# Designing a minibinder for the chaperone SycE

The site on SycE, a type III secretion chaperone from Parachlamydiales, spreads across strands and helices where nonpolar side chains lie among charged ones. The chemical problem is to cover the oily surface while leaving those charges with water or a suitable partner. All structures and binding outcomes here are computed, not measured.

Target sequence: MVSDLFDALLAEVGKELHIGDLYADRNHSCLIKFKEGVSIQIERDAPGERLIVGTSIGSIPPSKFRENVFREALKSNGLPEPRIGTFAYSKQSDQLILFGTLPMQDLTGEKIIAFLMPFKEKAILWKNAVERGDIPSILGASSFSSGGGGMFGLRP

Starting binder, 93 residues: GDVDEDDDDDGDGFSFRELLEEEEPNKVGDLAIVAFDSAEDLEEFADELRDSFDEYMEENPIDDPEAREEAIESFESNLSKLRDYLAPDFLSQ

Predicted structure:
């Protein structure tokens, strides 16, 4: 049903991602569960001026590891656009959060996906690293040739 | 799906818009308070923050001078806020 702009945008996103049943719930929110095990929520703010994209990276027990993960998150927060998302900590749910906003003005499904796909990749990288007990890296791979081997053991 | 139990995947209950409606210092402050034991820890880390910012700017150049200046100001403002949150004498209120 396309009864307002938010519903229309969700329909465009669902079509382009080939997951065809995106619609807003009662709270003007839509949850997308990706195969990689990350769930990303798309919301509209109350005035309808901004679209909000958010996900939980997870809960990390108090530890030096958590401190180091959060320090890396702060590095990411200091980066300018087009950085992917902003990290926050929800005390109430004890969750490390990644979120971003897009202005609704002139927004299209294509623009949403242009943000959503890198956002999803960042969320996956952070969730997987945290689950392995690794510190995520905010500095992406420099441009380099494809290694082919696909292992960190590929060395000359 | 049927696998949506109360694990932490309850999309209907979580509200990211509430995070946006809180003051920005609370969002960053809560993260920083967990990340560092002291302002001295932050200052030791500050070089890494600046290095990360500089490298990102080289890999993601901003053509618009006003946007570039705004990015620099935002980074410095973020660092200043982190310092404020990590100064225990100022965390009382």
């Amino acid at each position: 049903m396309v009864s307002d702009l938010f519903d229309a945008l969700l329909a465009e996103v669902g079509k382009e991602l080939h997951i065809g049943d995106l619609y807003a719930d009662r709270n003007h929110s839509c949850l997308i569960k990706f195969k990689e095990g990350v769930s990303i929520q798309i919301e509209r703010d109350a005035p309808g001026e901004r679209l909000i994209v958010g996900t939980s990276i997870g809960s990390i027990p108090p530890s030096k590891f958590r401190e180091n993960v959060f320090r890396e998150a702060l590095k990411s927060n200091g980066l300018p656009e087009p950085r992917i998302g902003t990290f926050a900590y929800s005390k109430q749910s004890d969750q490390l959060i990644l979120f971003g906003t897009l202005p609704m003005q002139d927004l299209t499904g294509e623009k949403i996906i242009a943000f959503l796909m890198p956002f999803k990749e960042k969320a996956i990288l952070w969730k997987n690293a945290v689950e392995r007990g690794d510190i995520p890296s905010i500095l992406g791979a420099s441009s380099f040739s494809s290694g082919g081997g696909g292992m960190f053991g590929l060395r000359p | 799906g049927d696998v949506d139990e109360d694990d932490d995947d309850d999309g209907d209950g979580f509200s990211f818009r509430e995070l946006l409606e809180e003051e920005e210092p609370n969002k960053v402050g809560d993260l920083a308070i967990v990340a560092f034991d002291s302002a001295e820890d932050l200052e030791e880390f500050a070089d890494e923050l600046r290095d990360s910012f500089d490298e990102y700017m080289e890999e993601n150049p901003i053509d618009d001078p006003e946007a570039r200046e705004e990015a620099i100001e935002s980074f410095e403002s973020n660092l200043s806020k982190l310092r404020d949150y990590l100064a225990p004498d100022f965390l009382s209120q």

Each round makes substitutions in the incumbent, the best binder so far, and is judged against it.

1. Is Asp12→Ser/Phe16→Met/Ile62→Met/Leu82→Ala predicted to make a better binder? No, a worse one, with no reliable pose. Of these positions, only Phe16, in helix 1, has substantial contacts in the incumbent, lying against target Gln41, Glu43, Gly54, Thr55 and Ile97. Losing its flat ring is a plausible cause, though the substitutions are not tested separately.

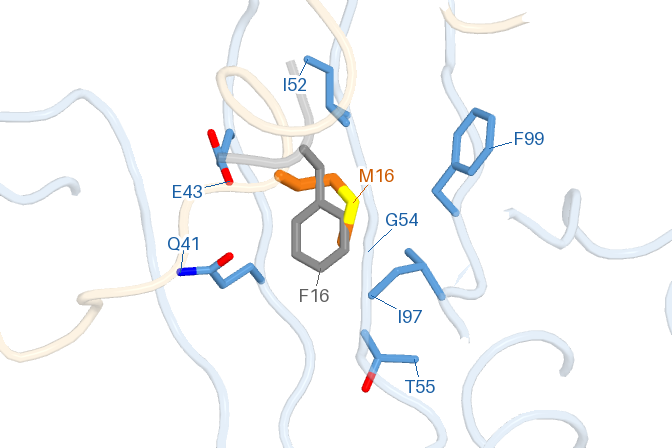
Phe16→Met near target Gln41, Glu43 and Ile97, with the old side chain gray, the new one orange and target residues blue. The close-ups each come from a single predicted structure, whose polar contacts are dashed; the text goes by what most predictions agree on, which may be fewer bonds.

2. Might Leu31→Ile/Leu49→Arg/Tyr56→Leu/Asn60→Asp be expected to bind more poorly? Yes, far more poorly, and its placement is uncertain. In the incumbent, Leu31 of helix 2 nestles among target Phe70, Leu74, Phe87 and Tyr89, while in helix 3 Leu49 meets target Lys75 and Tyr56 covers target Leu79 and Pro80. Altered nonpolar shapes may fit badly, and arginine may repel the lysine.

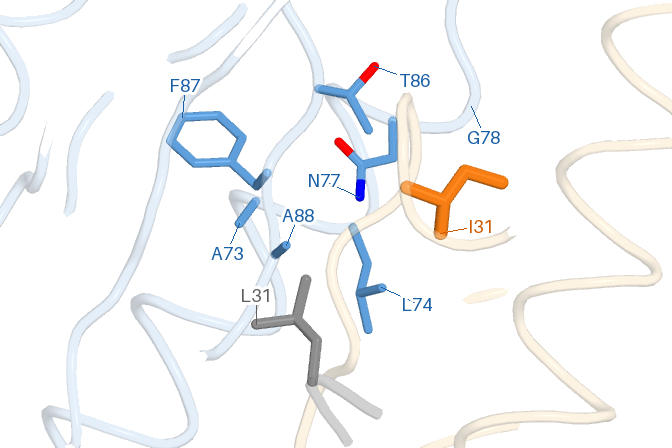
Leu31→Ile, laid onto the earlier pose, near target Leu74 and Phe87.

3. Should Asp4→Ser/Ala35→Glu improve binding, or is it a liability? It is a predicted liability. Ser4, in the opening loop, only grazes target Leu31. In helix 2, Glu35 keeps alanine's backbone hydrogen bond to target Arg71 but loses target Phe70, and the binder shifts, breaking its salt bridge to target Lys91. A carboxylate may be unwelcome beside the aromatic ring.

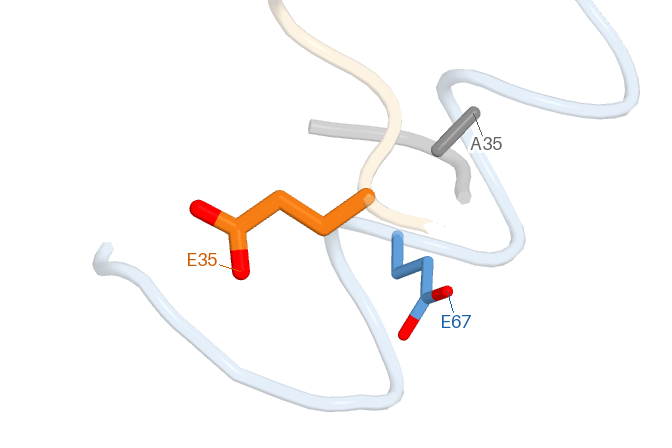
Ala35→Glu near target Glu67, with the old binder laid onto the new pose.

4. Is Asp4→Ser/Glu5→Thr/Leu19→Phe/Asp30→Thr predicted to render the binder less effective? No, far more effective, and it becomes the incumbent. In helix 1, Phe19 lies across target Ala88, Tyr89 and Ser90, whereas leucine meets target Ile97. In helix 2, Thr30 gives up the salt bridge to target Lys91 but rests against both that residue and target Tyr89. Ser4 gains a backbone hydrogen bond with target Leu31, and Thr5 makes little contact. Better coverage around target Tyr89 may explain the gain, but no substitution is isolated.

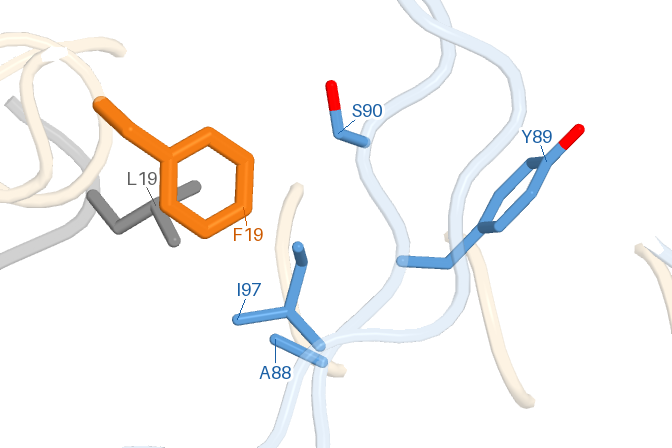
Leu19→Phe beside target Ala88, Tyr89, Ser90 and Ile97.

5. Briefly: Leu20→Pro/Leu31→Lys/Ala35→Glu/Phe36→Val and predicted binding? Greatly impaired. The pose shifts, binder positions 31 and 36 let go of the surface around target Leu74, and Glu35 makes only glancing contact. Pro20 loses leucine's snug fit against target Ile52 and Phe99. Proline may distort helix 1, and the new charges probably suit the oily patch poorly.

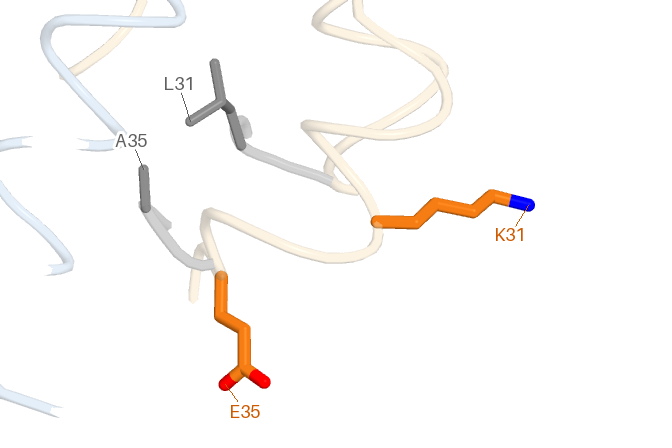
Leu31→Lys/Ala35→Glu, with the old binder laid onto the new pose and no target residue close enough to draw.

6. What is the expected effect of Arg17→Ser/Thr30→Asp/Ala32→Lys/Leu79→Phe? Binding should diminish sharply. In helix 1, Ser17 hydrogen-bonds to target Glu43 but lacks arginine's reach to target Asp45 and Ala46. Lys32 and Phe79 add no firm contact, and binder Tyr56 loses hydrogen bonds to the target backbone. Asp30 restores the salt bridge to target Lys91, which is not enough to rescue the set.

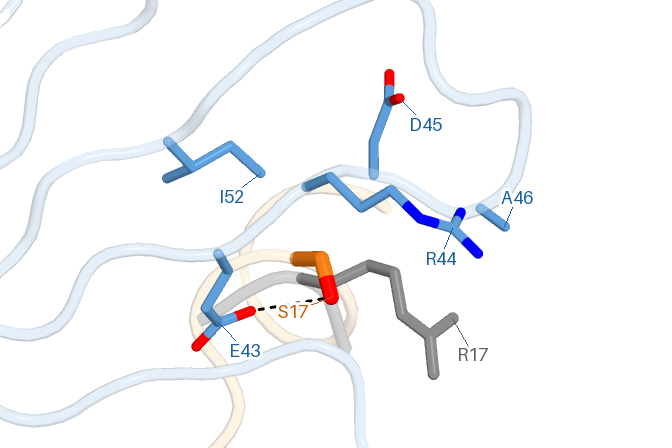
Arg17→Ser near target Glu43, Asp45 and Ala46.

7. Is Phe45→Val/Asn78→Met predicted to make a better binder? Yes, and both substitutions are carried forward. In helix 4, Met78 settles against target Asn77 and Gly78, which asparagine only brushes. In helix 3, Val45 gives up the ring's contacts with target Arg71, Leu74 and Lys75, while binder Ser38 gains hydrogen bonds to target Lys64, Glu67 and Arg71. Removing bulk may let this polar network form, though either substitution could be responsible.

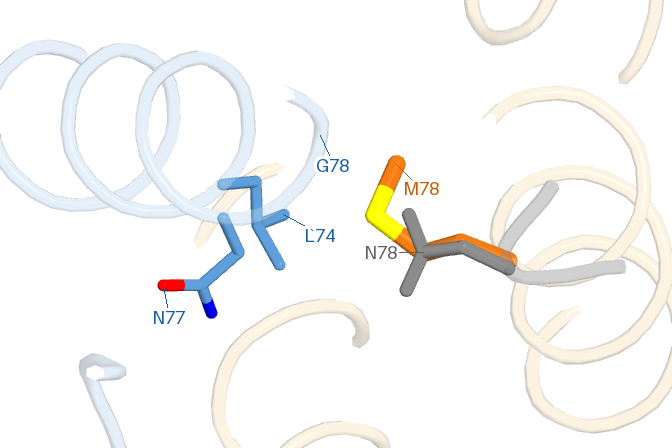
Asn78→Met beside target Leu74, Asn77 and Gly78.

8. Might Glu21→Arg/Ala35→Trp/Asp37→Ser/Met78→Lys be expected to bind more poorly? Yes, much more poorly. Trp35 loses alanine's hold on target Phe70 and Arg71, and binder Ser38 loses its hydrogen bonds, suggesting that the indole is too large. Lys78 bonds to the backbone of target Asn77 but sits near the like charge of target Arg83. Arg21 and Ser37 make no lasting contact.

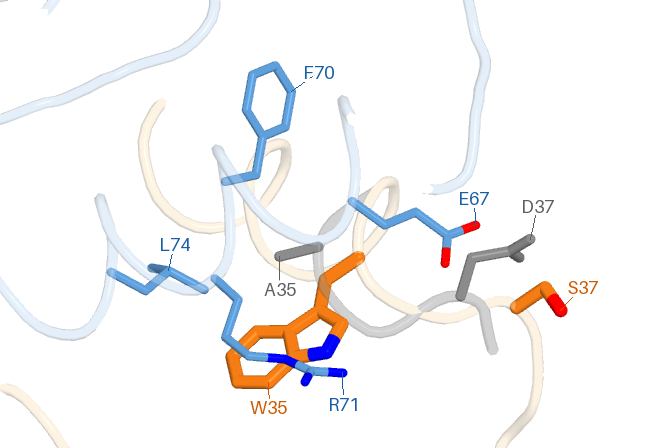
Ala35→Trp/Asp37→Ser near target Glu67, Phe70 and Arg71.

9. Should Phe19→Lys/Ala35→Leu/Phe36→Gln/Ser52→Leu improve binding, or is it a liability? It is a large predicted liability. With no dependable pose, only the old contacts offer clues. Polar side chains replace the rings lying against target Tyr89 and Leu74, and leucine may crowd alanine's spot on target Phe70. Position 52, beside target Lys75, also grows.

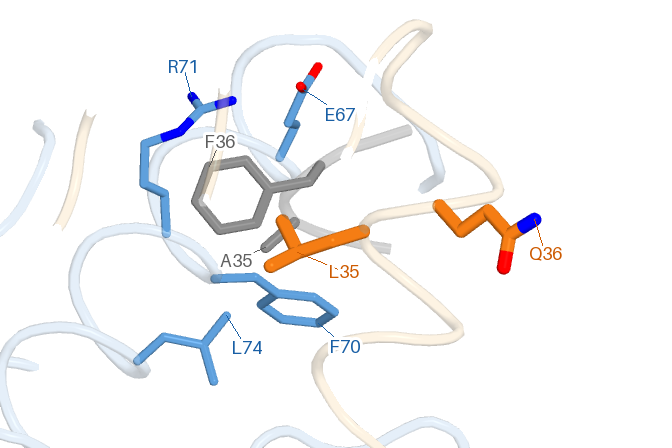
Ala35→Leu/Phe36→Gln near target Phe70, Arg71 and Leu74.

10. Does Gly1→Ser/Asp2→Val render the binder less effective? No, it should be about equally effective, and the incumbent stays. Val2 leans on target Lys35, whereas aspartate skims target Lys33, and position 1 remains free. A contact at a presumably mobile chain end may be worth little.

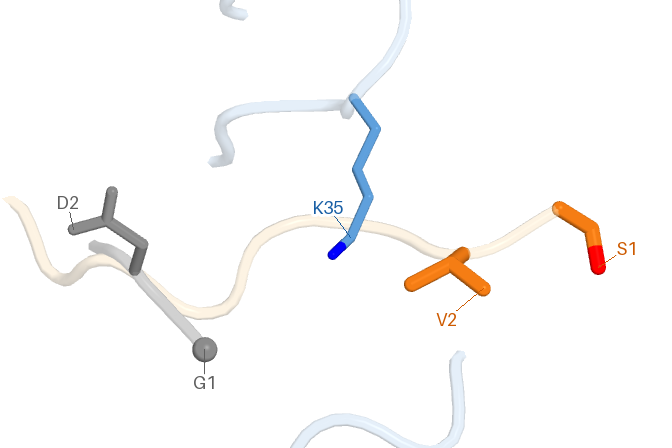
Gly1→Ser/Asp2→Val near target Lys35, with the old binder laid onto the new pose.

11. Briefly: Ser15→Lys/Glu23→Asn/Leu31→Phe/Phe75→Tyr and predicted binding? Severely impaired. Phe31 loses the whole nonpolar cluster that leucine occupies, and binder Thr30 and Val34 lift off target Tyr89. Tyr75 loosens its contact with target Gly78, while positions 15 and 23 remain peripheral. Position 31 appears to need a particular shape as well as hydrophobicity.

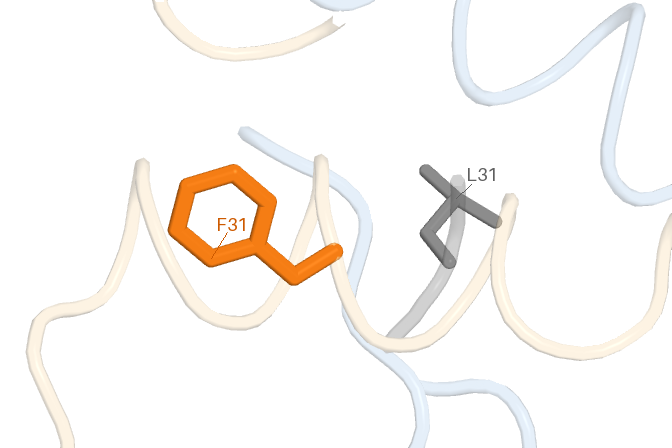
Leu31→Phe, with the old binder laid onto the new pose and no target residue near enough to show.

12. What is the expected effect of Asp2→Asn/Ser4→Asp/Arg17→Phe/Phe36→Leu? Binding should be much weaker. Phe17 adds packing against target Glu43 and Ile52 but cannot supply arginine's hydrogen bonds to the backbone of target Asn27 and Arg44. Leu36 loses the ring's contacts with target Arg71 and Leu74. Either loss could matter, since little changes at binder positions 2 and 4.

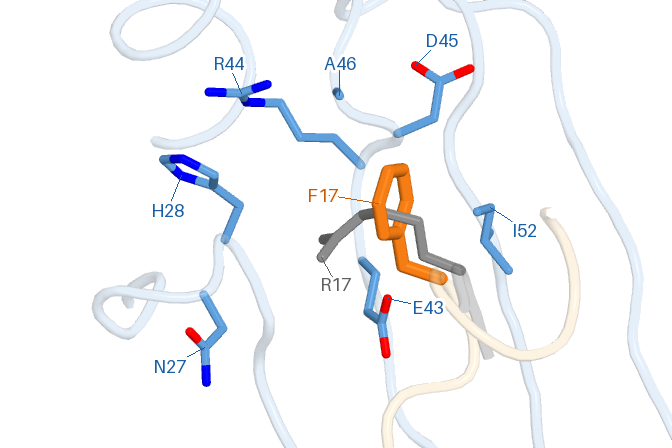
Arg17→Phe near target Asn27, Glu43, Arg44 and Ile52.

13. Is Asp2→Val/Ala35→Glu predicted to make a better binder? No, a worse one. Val2 now reaches target Leu17, Ile19 and Phe34. Glu35 trades target Phe70 and Arg71 for a salt bridge with target Arg66, and binder Ser38 loses hydrogen bonds. Because Val2 is tolerated in round 10, Glu35 is the likelier cause.

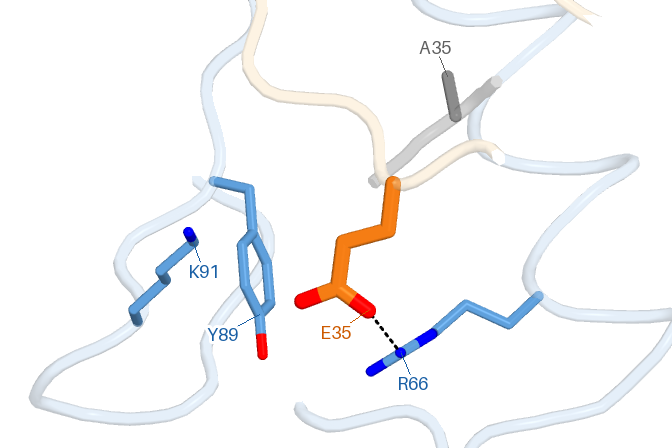
Ala35→Glu near target Arg66, Tyr89 and Lys91, with the old binder laid onto the new pose.

14. Might Thr5→Leu/Lys27→Pro be expected to bind more poorly? No, binding should be similar, so the incumbent remains. Leu5 finds target Ile19, whereas threonine has only a faint contact. Pro27, in helix 2, lacks an amide hydrogen and loses the backbone hydrogen bond with target Tyr89. The two changes may cancel, or both may be minor.

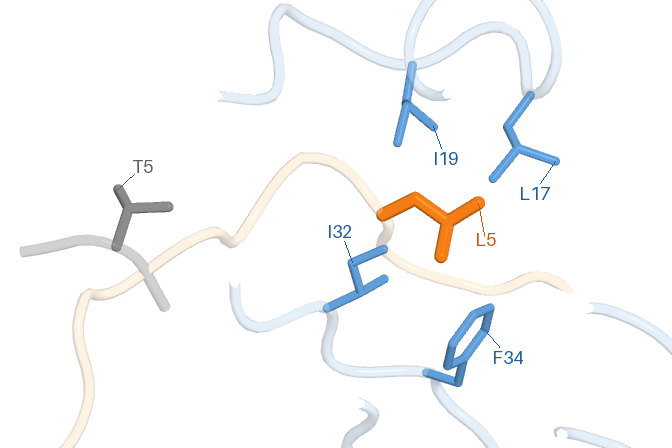
Thr5→Leu near target Leu17, Ile19 and Phe34, with the old binder laid onto the new pose.

15. Should Lys27→Phe/Ala39→Trp improve binding, or is it a liability? It is a predicted liability. Phe27 exchanges the backbone bond with target Tyr89 for packing against target Ala88 and Phe99. Trp39, in a loop, loses alanine's light touch on target Arg71, and its neighbor Ser38 releases target Lys64 and Arg71. The added bulk may disturb that loop.

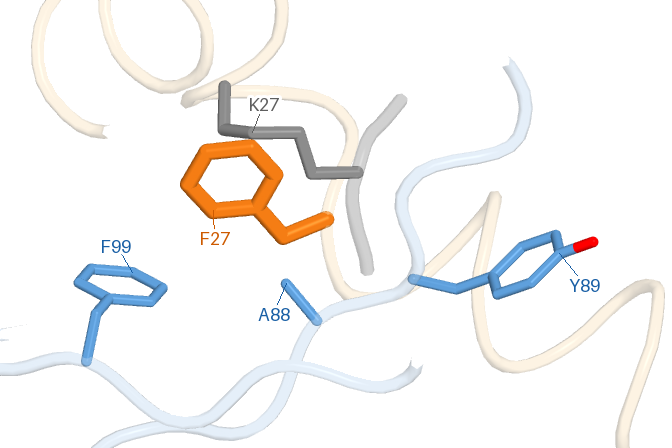
Lys27→Phe beside target Ala88, Tyr89 and Phe99.

16. What is the expected effect of Gly1→Ser/Arg17→Val/Ala35→Glu/Phe36→Val? Binding should diminish. Ser1 meets target Lys35, and Val17 lies against target Glu43, Asp45 and Ile52 without arginine's hydrogen bonds. Glu35 and Val36 lose their grip around target Arg71, and the shifted pose draws binder Leu31 off target Phe70 and Tyr89. Helix 2 seems to be partly unseated.

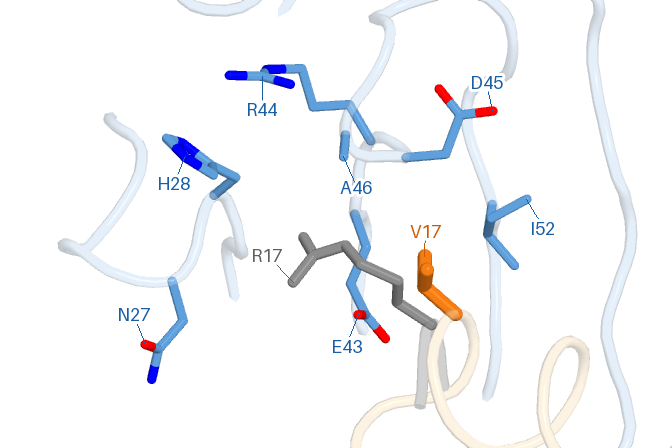
Arg17→Val near target Glu43, Asp45 and Ile52.

The best design overall comes from round 7. It carries Asp4→Ser/Glu5→Thr/Leu19→Phe/Asp30→Thr/Phe45→Val/Asn78→Met, has a confidently modelled interface and is predicted to bind far better than the starting binder.

Final sequence: GDVSTDDDDDGDGFSFREFLEEEEPNKVGTLAIVAFDSAEDLEEVADELRDSFDEYMEENPIDDPEAREEAIESFESMLSKLRDYLAPDFLSQ

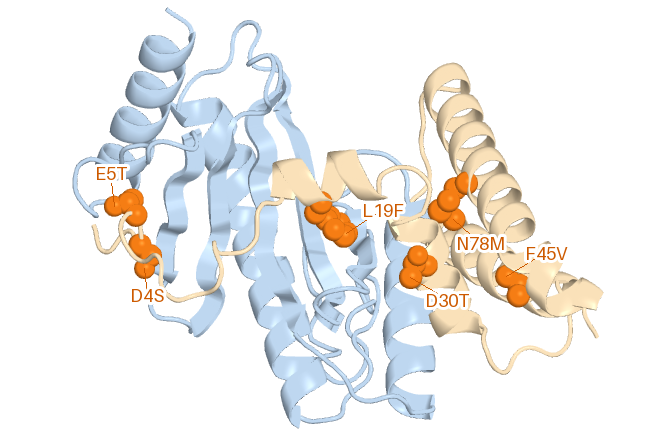
The final complex, with the target pale blue, the binder pale orange and side chains that differ from the start as orange spheres.

What does this target want? Substitutions are always tested in groups, so preferences at single positions are inferences. Along the target's strands, the predictions favor aromatic rings at binder positions 16 and 19, leucine at 20, and arginine at 17 to hydrogen-bond with the target backbone. Around target Phe70 and Leu74, they favor a closely fitted helix bearing Leu31, a small Ala35 and an aromatic Phe36. Farther along, they favor binder Ser38 bonding to the target's charged side chains, Met78 (paired with Val45) against target Asn77 and Gly78, and Tyr56 over target Pro80.

The predictions disfavor bulk or charge at binder position 35, charge or a different shape at 31, and loss of the ring at 36. They also suggest that a new salt bridge or a contact at the chain's end does not make up for disturbing this central fit.